# Designing a minibinder against an SH3 domain-containing protein

The target is an SH3 domain-containing protein from Pontibacillus, possibly just one domain of it.

Target sequence: MIFEVIKEHQSSQQEPIQLKVGDHVSFTDRLSGPEGWERWIYCYSDETKLEGWVPEQIIYKFKENQGVLMRDYVAKELDVKVGDKFQLIEELNGWIRGRLISSNEEGWLPKDYIEPSRE

Starting binder sequence: KKTAKAMSKEELERLIERIRKAAEKAAKSDDKADIREMLRNAIEYYRELYENSDGEDDSEGDVAAEFAAMLFQLAKEKGIDIFDILEEIERR

The predicted pose of the binder on its target:
């Protein structure tokens, strides 16, 4: 399904957290993020030394502050301009993951920054 | 309320081994429906263990985490979306 970007986005992230199924992560006592991020958990990866927000749904908690990834996840966000075309892959917690048509680059965007294309 | 007693370490280890053997047998099977049902049952069970654990015994958590990682990796290998299974469980 093809979407069109209706709001510009530029990521300030330098190194987004990257996780594979089965990876261990740790997180703080905060059970939910700030407003708008309630279903996200801020995680730390000892293996890569990266950190970032991860959807709570893909983390299986086995201890109070530790969990195991239930699937692969890369927190990379896309840089986009109004009018860019975007192929949707999945939607999670108000964000969508997909591929920019112009660059073939994959990543996340807020759902509110896009709308369905009438193509 | 969820006040069920935690299993003993011996009971948990025996259960994990039986589930591990069943998962290995299912991994040799190409029947996705059988694998998906086994994953659902195992995930429901480990969620009960996690919910009944207060984090006092790291050995029980470590065993559960190792098994969960194996189950999630198996689901990926078989093209089964663990997220869909978890949503079905949460609707109960």
């Amino acid at each position: 399904m093809i979407f069109e970007v209706i709001k510009e986005h530029q990521s300030s992230q330098q190194e987004p957290i990257q996780l594979k199924v089965g990876d261990h992560v740790s997180f703080t006592d905060r059970l939910s993020g700030p407003e708008g991020w309630e279903r996200w958990i801020y995680c730390y990866s000892d293996e890569t030394k990266l950190e970032g927000w991860v959807p709570e749904q893909i983390i299986y908690k086995f201890k109070e502050n530790q969990g195991v990834l239930m699937r692969d996840y890369v927190a990379k966000e896309l840089d986009v301009k109004v009018g860019d075309k975007f192929q949707l892959i999945e939607e999670l917690n108000g964000w969508i993951r997909g591929r920019l048509i112009s660059s073939n680059e994959e990543g996340w965007l807020p759902k509110d920054y896009i709308e369905p294309s009438r193509e | 309320k969820k006040t069920a007693k935690a299993m003993s370490k011996e009971e948990l280890e025996r259960l994990i081994e039986r589930i591990r053997k069943a998962a290995e047998k299912a991994a040799k099977s190409d029947d996705k429906a059988d694998i998906r049902e086994m994953l659902r049952n195992a995930i429901e069970y480990y969620r009960e263990l996690y919910e009944n654990s207060d984090g006092e015994d790291d050995s029980e958590g470590d065993v559960a985490a190792e098994f969960a990682a194996m189950l999630f990796q198996l689901a990926k290998e078989k093209g089964i979306d663990i997220f869909d299974i978890l949503e079905e469980i949460e609707r109960r």

Every structure and outcome here is a computer prediction, with no laboratory measurement behind it.

## Helix 3 and target V21, Y60 and M70

Trial 1 makes the binder swaps K1R + K76A, and the modelled interaction gets stronger. The starting design has no reliable placement on the target, whereas the variant docks with A76, on helix 3, grazing target V21. R1 sits in a loop and makes no lasting contact. Removing a long, charged lysine beside a hydrophobic valine is the likelier cause, although neither swap is tested alone. This variant becomes the working design.

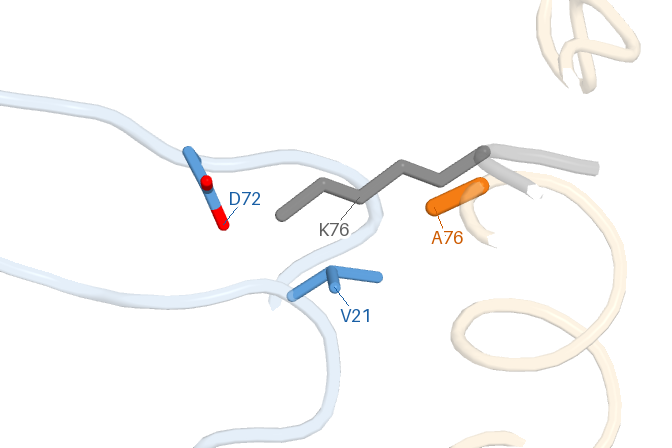
K76A beside target V21 and D72, with the old side chain gray, the new one orange and target residues blue. Each close-up shows one of several predicted models, with close polar atoms joined by dashes; a bond that most other predictions lack is treated as absent in the text.

Trial 2, R47V + A64M + F72I + F83D, is expected to reduce affinity sharply. In the working design, R47 on helix 2 rests against target Y60, and A64 makes no steady contact. F72 on helix 3 meets target Y60, V68 and M70, while F83 on helix 4 meets target I58, M70 and R71. The variant has no dependable binding mode. An aspartate against largely hydrophobic neighbors could be costly, but several contacts change at once. The swaps are discarded.

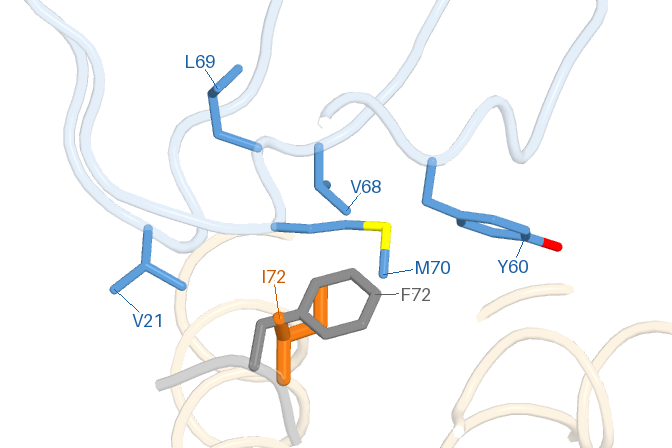
F72I among target V21, Y60, V68, L69 and M70.

Trial 3 tries A64L + F72H, which is predicted to be strongly deleterious. The binder again cannot be placed with confidence. Histidine is more polar than phenylalanine and may suit target Y60, V68 and M70 less well, or leucine may be awkward at position 64. Neither swap is kept.

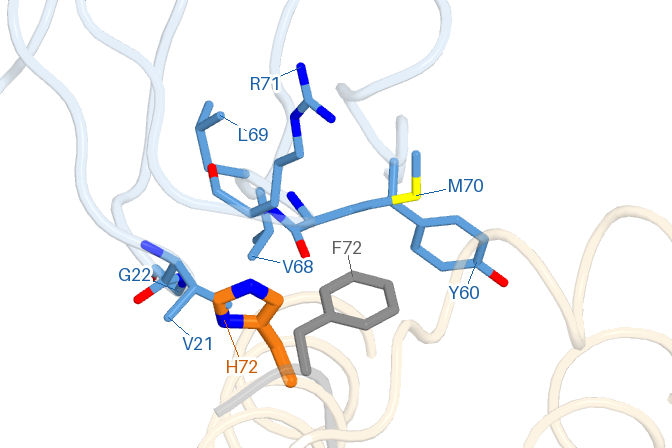
F72H, laid onto the earlier design's pose, near target Y60, V68 and M70.

## Helix 2 and target Y60

In trial 4, R47E + Y50L + Q73R is expected to enhance affinity. E47 lies against target Y60 as the arginine did. L50, also on helix 2, gives up the tyrosine's packing and backbone hydrogen bond with target F62 and only brushes target Y60. On helix 3, Q73 hydrogen-bonded to the backbone of target V21, and R73 bonds to that of target G22 as well. Arginine's long reach and multiple donors suit exposed backbone carbonyls, which may account for part of the gain. All three swaps enter the working design.

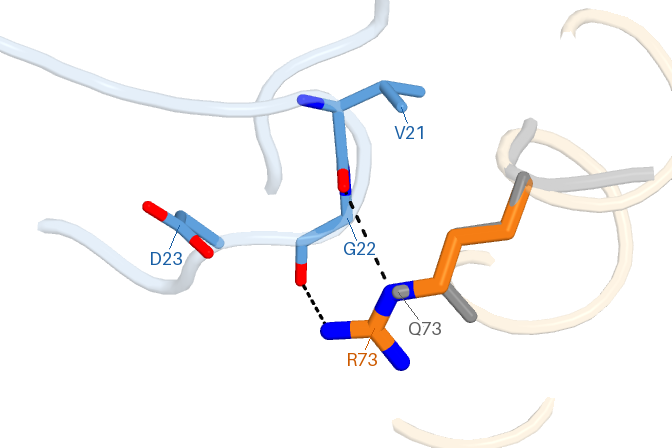
Q73R beside target V21, G22 and D23.

Trial 5, Y46W + E47N + F72H + F83I, is predicted to be neutral. W46 and N47 both hydrogen-bond to target Y60, which Y46 only grazed. H72 leaves the phenylalanine's site for target V21 and R71, and I83 trades target M70 for Q57. The whole binder shifts: L50 gains target F62 and A64 gains target V68, while A68 loses target Y60. Histidine at 72 can thus be accommodated in a different arrangement, where new contacts seem to offset lost ones. The working design is unchanged.

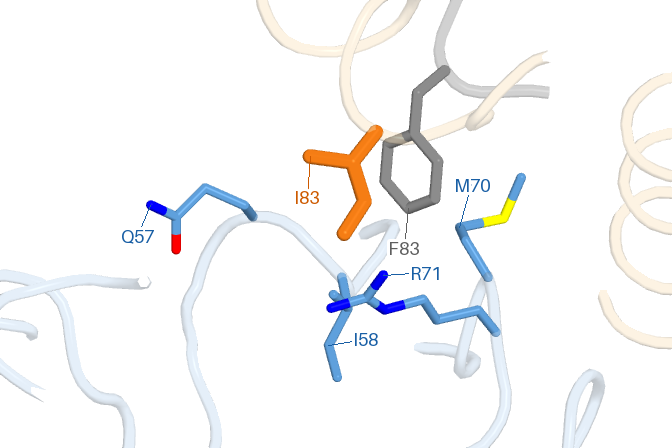
F83I among target Q57, I58, M70 and R71.

With E47V + D58W + A68I + F72R in trial 6, the modelled interaction gets much weaker. No convincing complex forms. Binder E47, A68 and F72 all lay against target Y60, while D58 skimmed target K63. Isoleucine may crowd the tyrosine, and arginine brings a charge to a hydrophobic patch, though the damage cannot be assigned to one swap. The set is dropped.

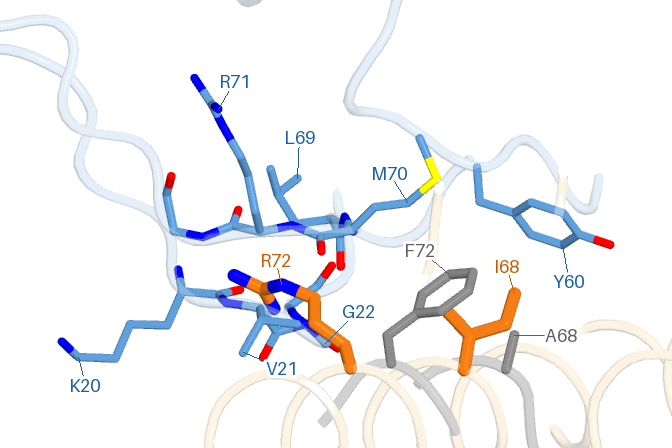
F72R + A68I, laid onto the earlier design's pose, near target V21, Y60, M70 and R71.

## Helix 3 along target G22, F62 and K63

Trial 7 combines G61H + A69S + F72I, and a large loss of affinity is expected. Binder G61 lightly touched target F62 and K63, A69 sat against target G22, and F72 covered target Y60, V68 and M70. With these points along the helix altered together, the docking becomes uncertain. The contacts do not reveal why, and the working design stays.

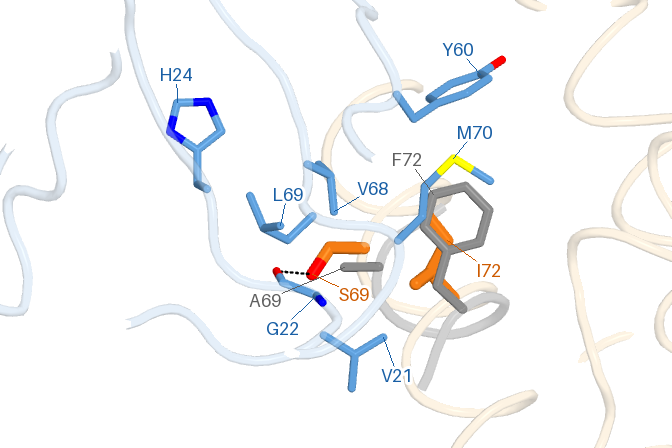
F72I + A69S near target G22, Y60, V68 and M70.

Trial 8, G61M + I82M, leaves predicted affinity about the same. M61 packs against target F62 and K63 more fully than glycine could, but M82 on helix 4 loses the isoleucine's slight contact with target M70. Binder A68 also loses target Y60, and F83 exchanges target M70 and R71 for Q57. There is room for a side chain at 61, but the gain at one end of the interface appears to be spent at the other. Neither swap is adopted.

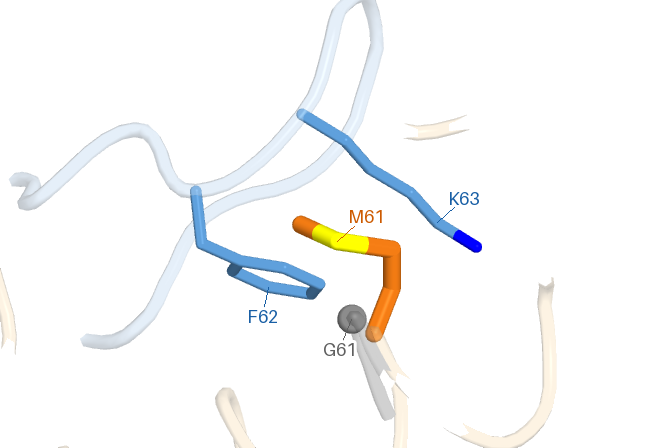
G61M beside target F62 and K63.

In trial 9, D58S + D62W + A65F + A69L is predicted to be highly deleterious. The swaps remove both aspartates near target K63, including the salt bridge from D62. They also put bulky groups where A65 met target F62 and A69 met target G22. A helix lying close enough for alanines to touch probably has little room for these, and no reliable pose survives. The variant is set aside.

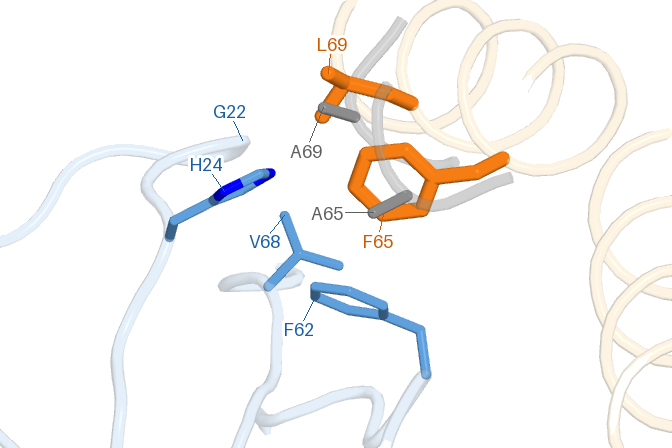
A65F + A69L near target G22, H24, F62 and V68.

Trial 10 pairs E56K + F72I, and the modelled interaction weakens greatly. Binder E56 lies in a loop with no steady target contact, so the loss of a defined pose points toward position 72. Isoleucine may cover target Y60, V68 and M70 poorly in this background, although the charge reversal could also act from a distance. The pair is not retained.

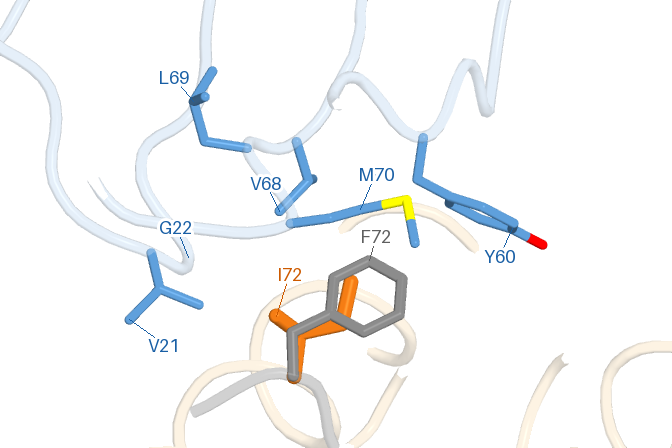
F72I near target V21, G22, Y60, V68 and M70.

## The target's V21 to D23 segment

Trial 11, R73I + F83D, is expected to lower affinity steeply. Isoleucine cannot supply the hydrogen bonds that R73 made to the backbone of target V21 and G22. Aspartate, as in trial 2, replaces the ring lying against target I58, M70 and R71. Either loss might explain why the binder no longer settles into place, and both original residues stay.

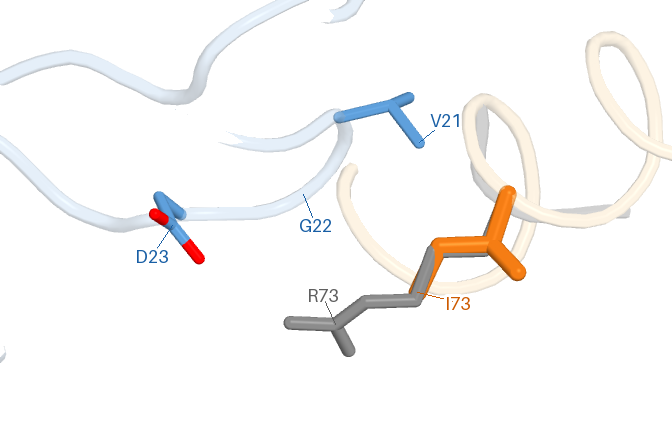
R73I beside target V21, G22 and D23.

For trial 12, D62L + A76D, the predicted effect is neutral. L62 loses the salt bridge to target K63 and finds no other partner, while D76 touches target V21 as alanine did. The salt bridge therefore seems dispensable here, and position 76 appears to accept a short side chain even when it is charged. The working design carries on without these swaps.

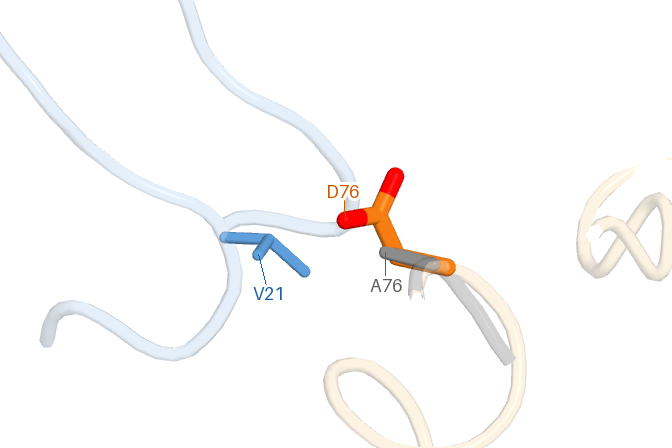
A76D beside target V21.

Trial 13 introduces D62W + R73L, which is predicted to be severely deleterious. The salt bridge to target K63 and the hydrogen bonds to target V21 and G22 are both removed, and no trustworthy pose remains. Since trial 12 tolerated losing that bridge, suspicion falls on R73L, though tryptophan's bulk at 62 may contribute. Both swaps are rejected.

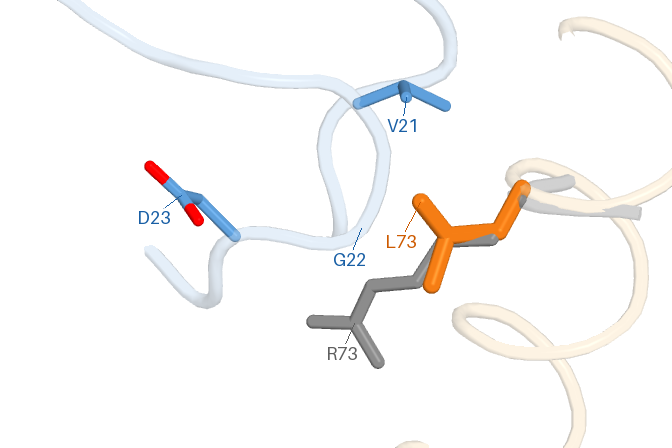
R73L beside target V21, G22 and D23.

In trial 14, K28A + G61H + A65G + A69S makes the modelled interaction stronger. H61 packs against target K63, and S69 adds a hydrogen bond to the backbone of target G22 while keeping the alanine's contact. G65 skims target H24, F62 and V68, where A65 pressed on target F62. Position 28, on helix 1, stays clear of the target. Elsewhere, R73 gains a salt bridge with target D23, and L86 reaches target Y60.

G61H and A69S also appeared in trial 7, so their effect may depend on their companions. Perhaps glycine at 65 lets the helix settle closer. All four swaps are carried forward.

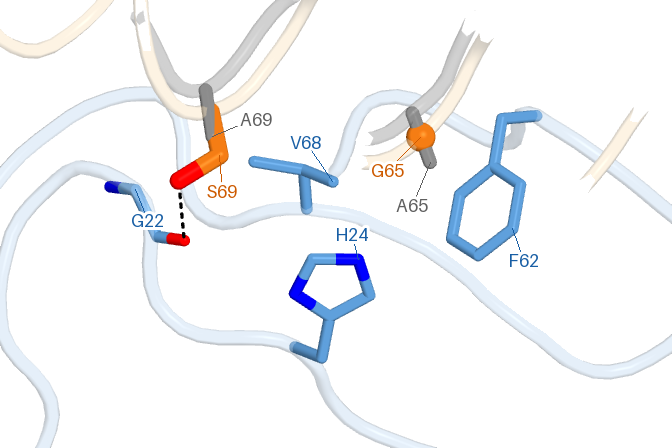
A69S + A65G near target G22, H24, F62 and V68.

Trial 15, G65L + E66Q + R73E + A76K, is expected to reduce affinity markedly. The pose becomes unreliable, with several plausible causes. Leucine adds bulk at the close approach to target F62 and V68. Glutamate at 73 cannot donate the backbone hydrogen bonds and may repel target D23. Lysine returns beside target V21, as in the starting design, while E66 had only brushed target H24. None of these swaps is kept.

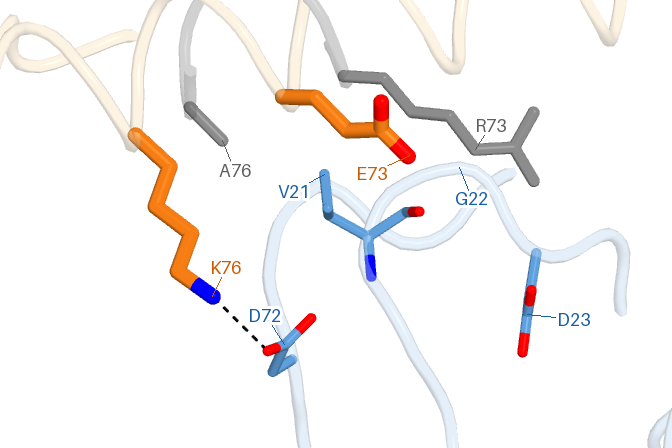
R73E + A76K near target V21, G22, D23 and D72.

## The patch around target Y60

With E47R + F72V in trial 16, the modelled interaction becomes far weaker. E47 had been hydrogen-bonding to target Y60, and F72 packing against target Y60, V68 and M70. No confident placement remains. Arginine at 47 was compatible with docking earlier, so valine may simply be too small for the patch, though the lost glutamate could matter too. The working design stands.

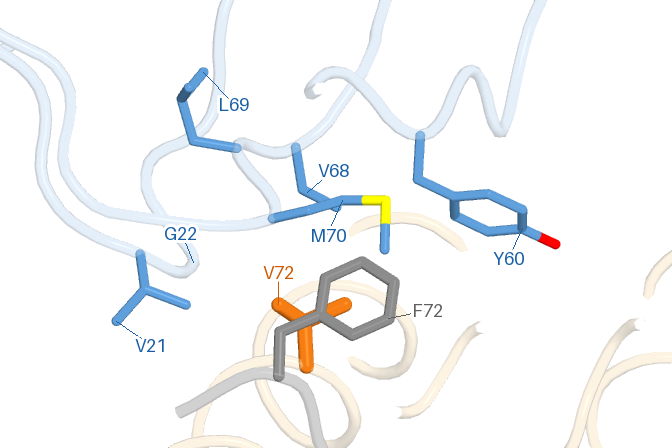
F72V near target Y60, V68 and M70.

Trial 17, S53L + F72I, is predicted to be beneficial. I72 keeps the phenylalanine's contacts with target Y60, V68 and M70, and position 53 on helix 2 has no steady target contact before or after. S69 shifts its packing from target G22 to V68, while binder A68 loses target V68 and D62 loses its salt bridge.

These contacts do not explain the gain, but F72I clearly fares differently than in trials 2, 7 and 10. The swaps from trial 14 may have changed the fit, or L53 may stabilize the binder's fold. The pair joins the working design.

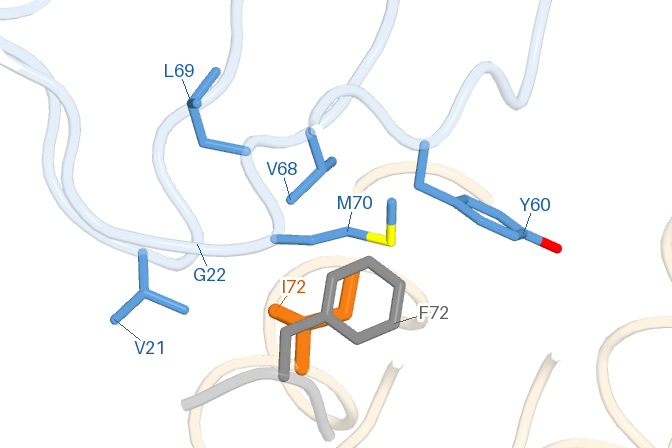
F72I beside target Y60, V68, L69 and M70.

Trial 18 makes R40F + Y46L, which is expected to enhance affinity. L46 packs against target Y60 as the tyrosine did, and position 40, also on helix 2, stays off the target. The salt bridge between binder D62 and target K63 returns. A more compact side chain at 46 may seat the helices better, but the contacts offer little evidence for the cause. Both swaps are kept.

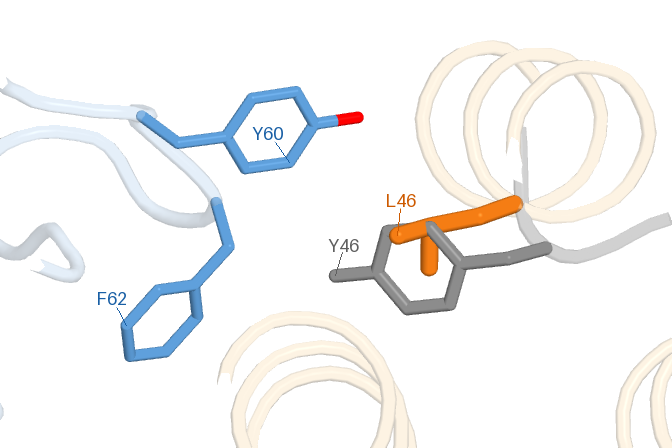
Y46L beside target Y60 and F62.

## The interface as a whole

The design from trial 18 is the best overall, with a confidently modelled interface and a predicted interaction far stronger than at the start. It carries K1R + K28A + R40F + Y46L + R47E + Y50L + S53L + G61H + A65G + A69S + Q73R + F72I + K76A.

Final binder sequence: RKTAKAMSKEELERLIERIRKAAEKAAASDDKADIREMLFNAIEYLEELLENLDGEDDSEHDVAGEFASMLIRLAAEKGIDIFDILEEIERR

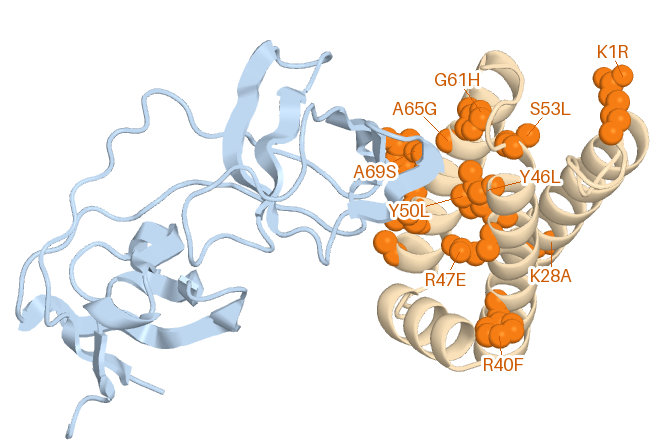
The final complex, with the target pale blue, the binder pale orange and side chains that differ from the start shown as orange spheres.

The predictions favor a hydrophobic cover over target Y60, V68 and M70. Binder L46, L50, A68, I72 and L86 surround the tyrosine, with E47 hydrogen-bonding to it, and F83 extends the cover to target I58, M70 and R71. Position 72 suits phenylalanine or, in the right background, isoleucine.

Along helix 3, they favor small residues where the two proteins come close: glycine or alanine at 65, alanine at 68, serine or alanine at 69, and a short side chain at 76. Position 73 is best served by a long hydrogen-bond donor, with arginine reaching the backbone of target G22 and pairing with target D23. Binder D58, H61 and D62 gather around target K63, although the D62 salt bridge appears optional.

The predictions argue against bulk at binder positions 65, 68 and 69, hydrophobic or acidic residues at 73, valine or arginine at 72, lysine at 76 and aspartate at 83. Each warning comes from swaps made in combination, and as F72I shows, a residue that fares poorly in one setting can belong to a design predicted to bind better in another.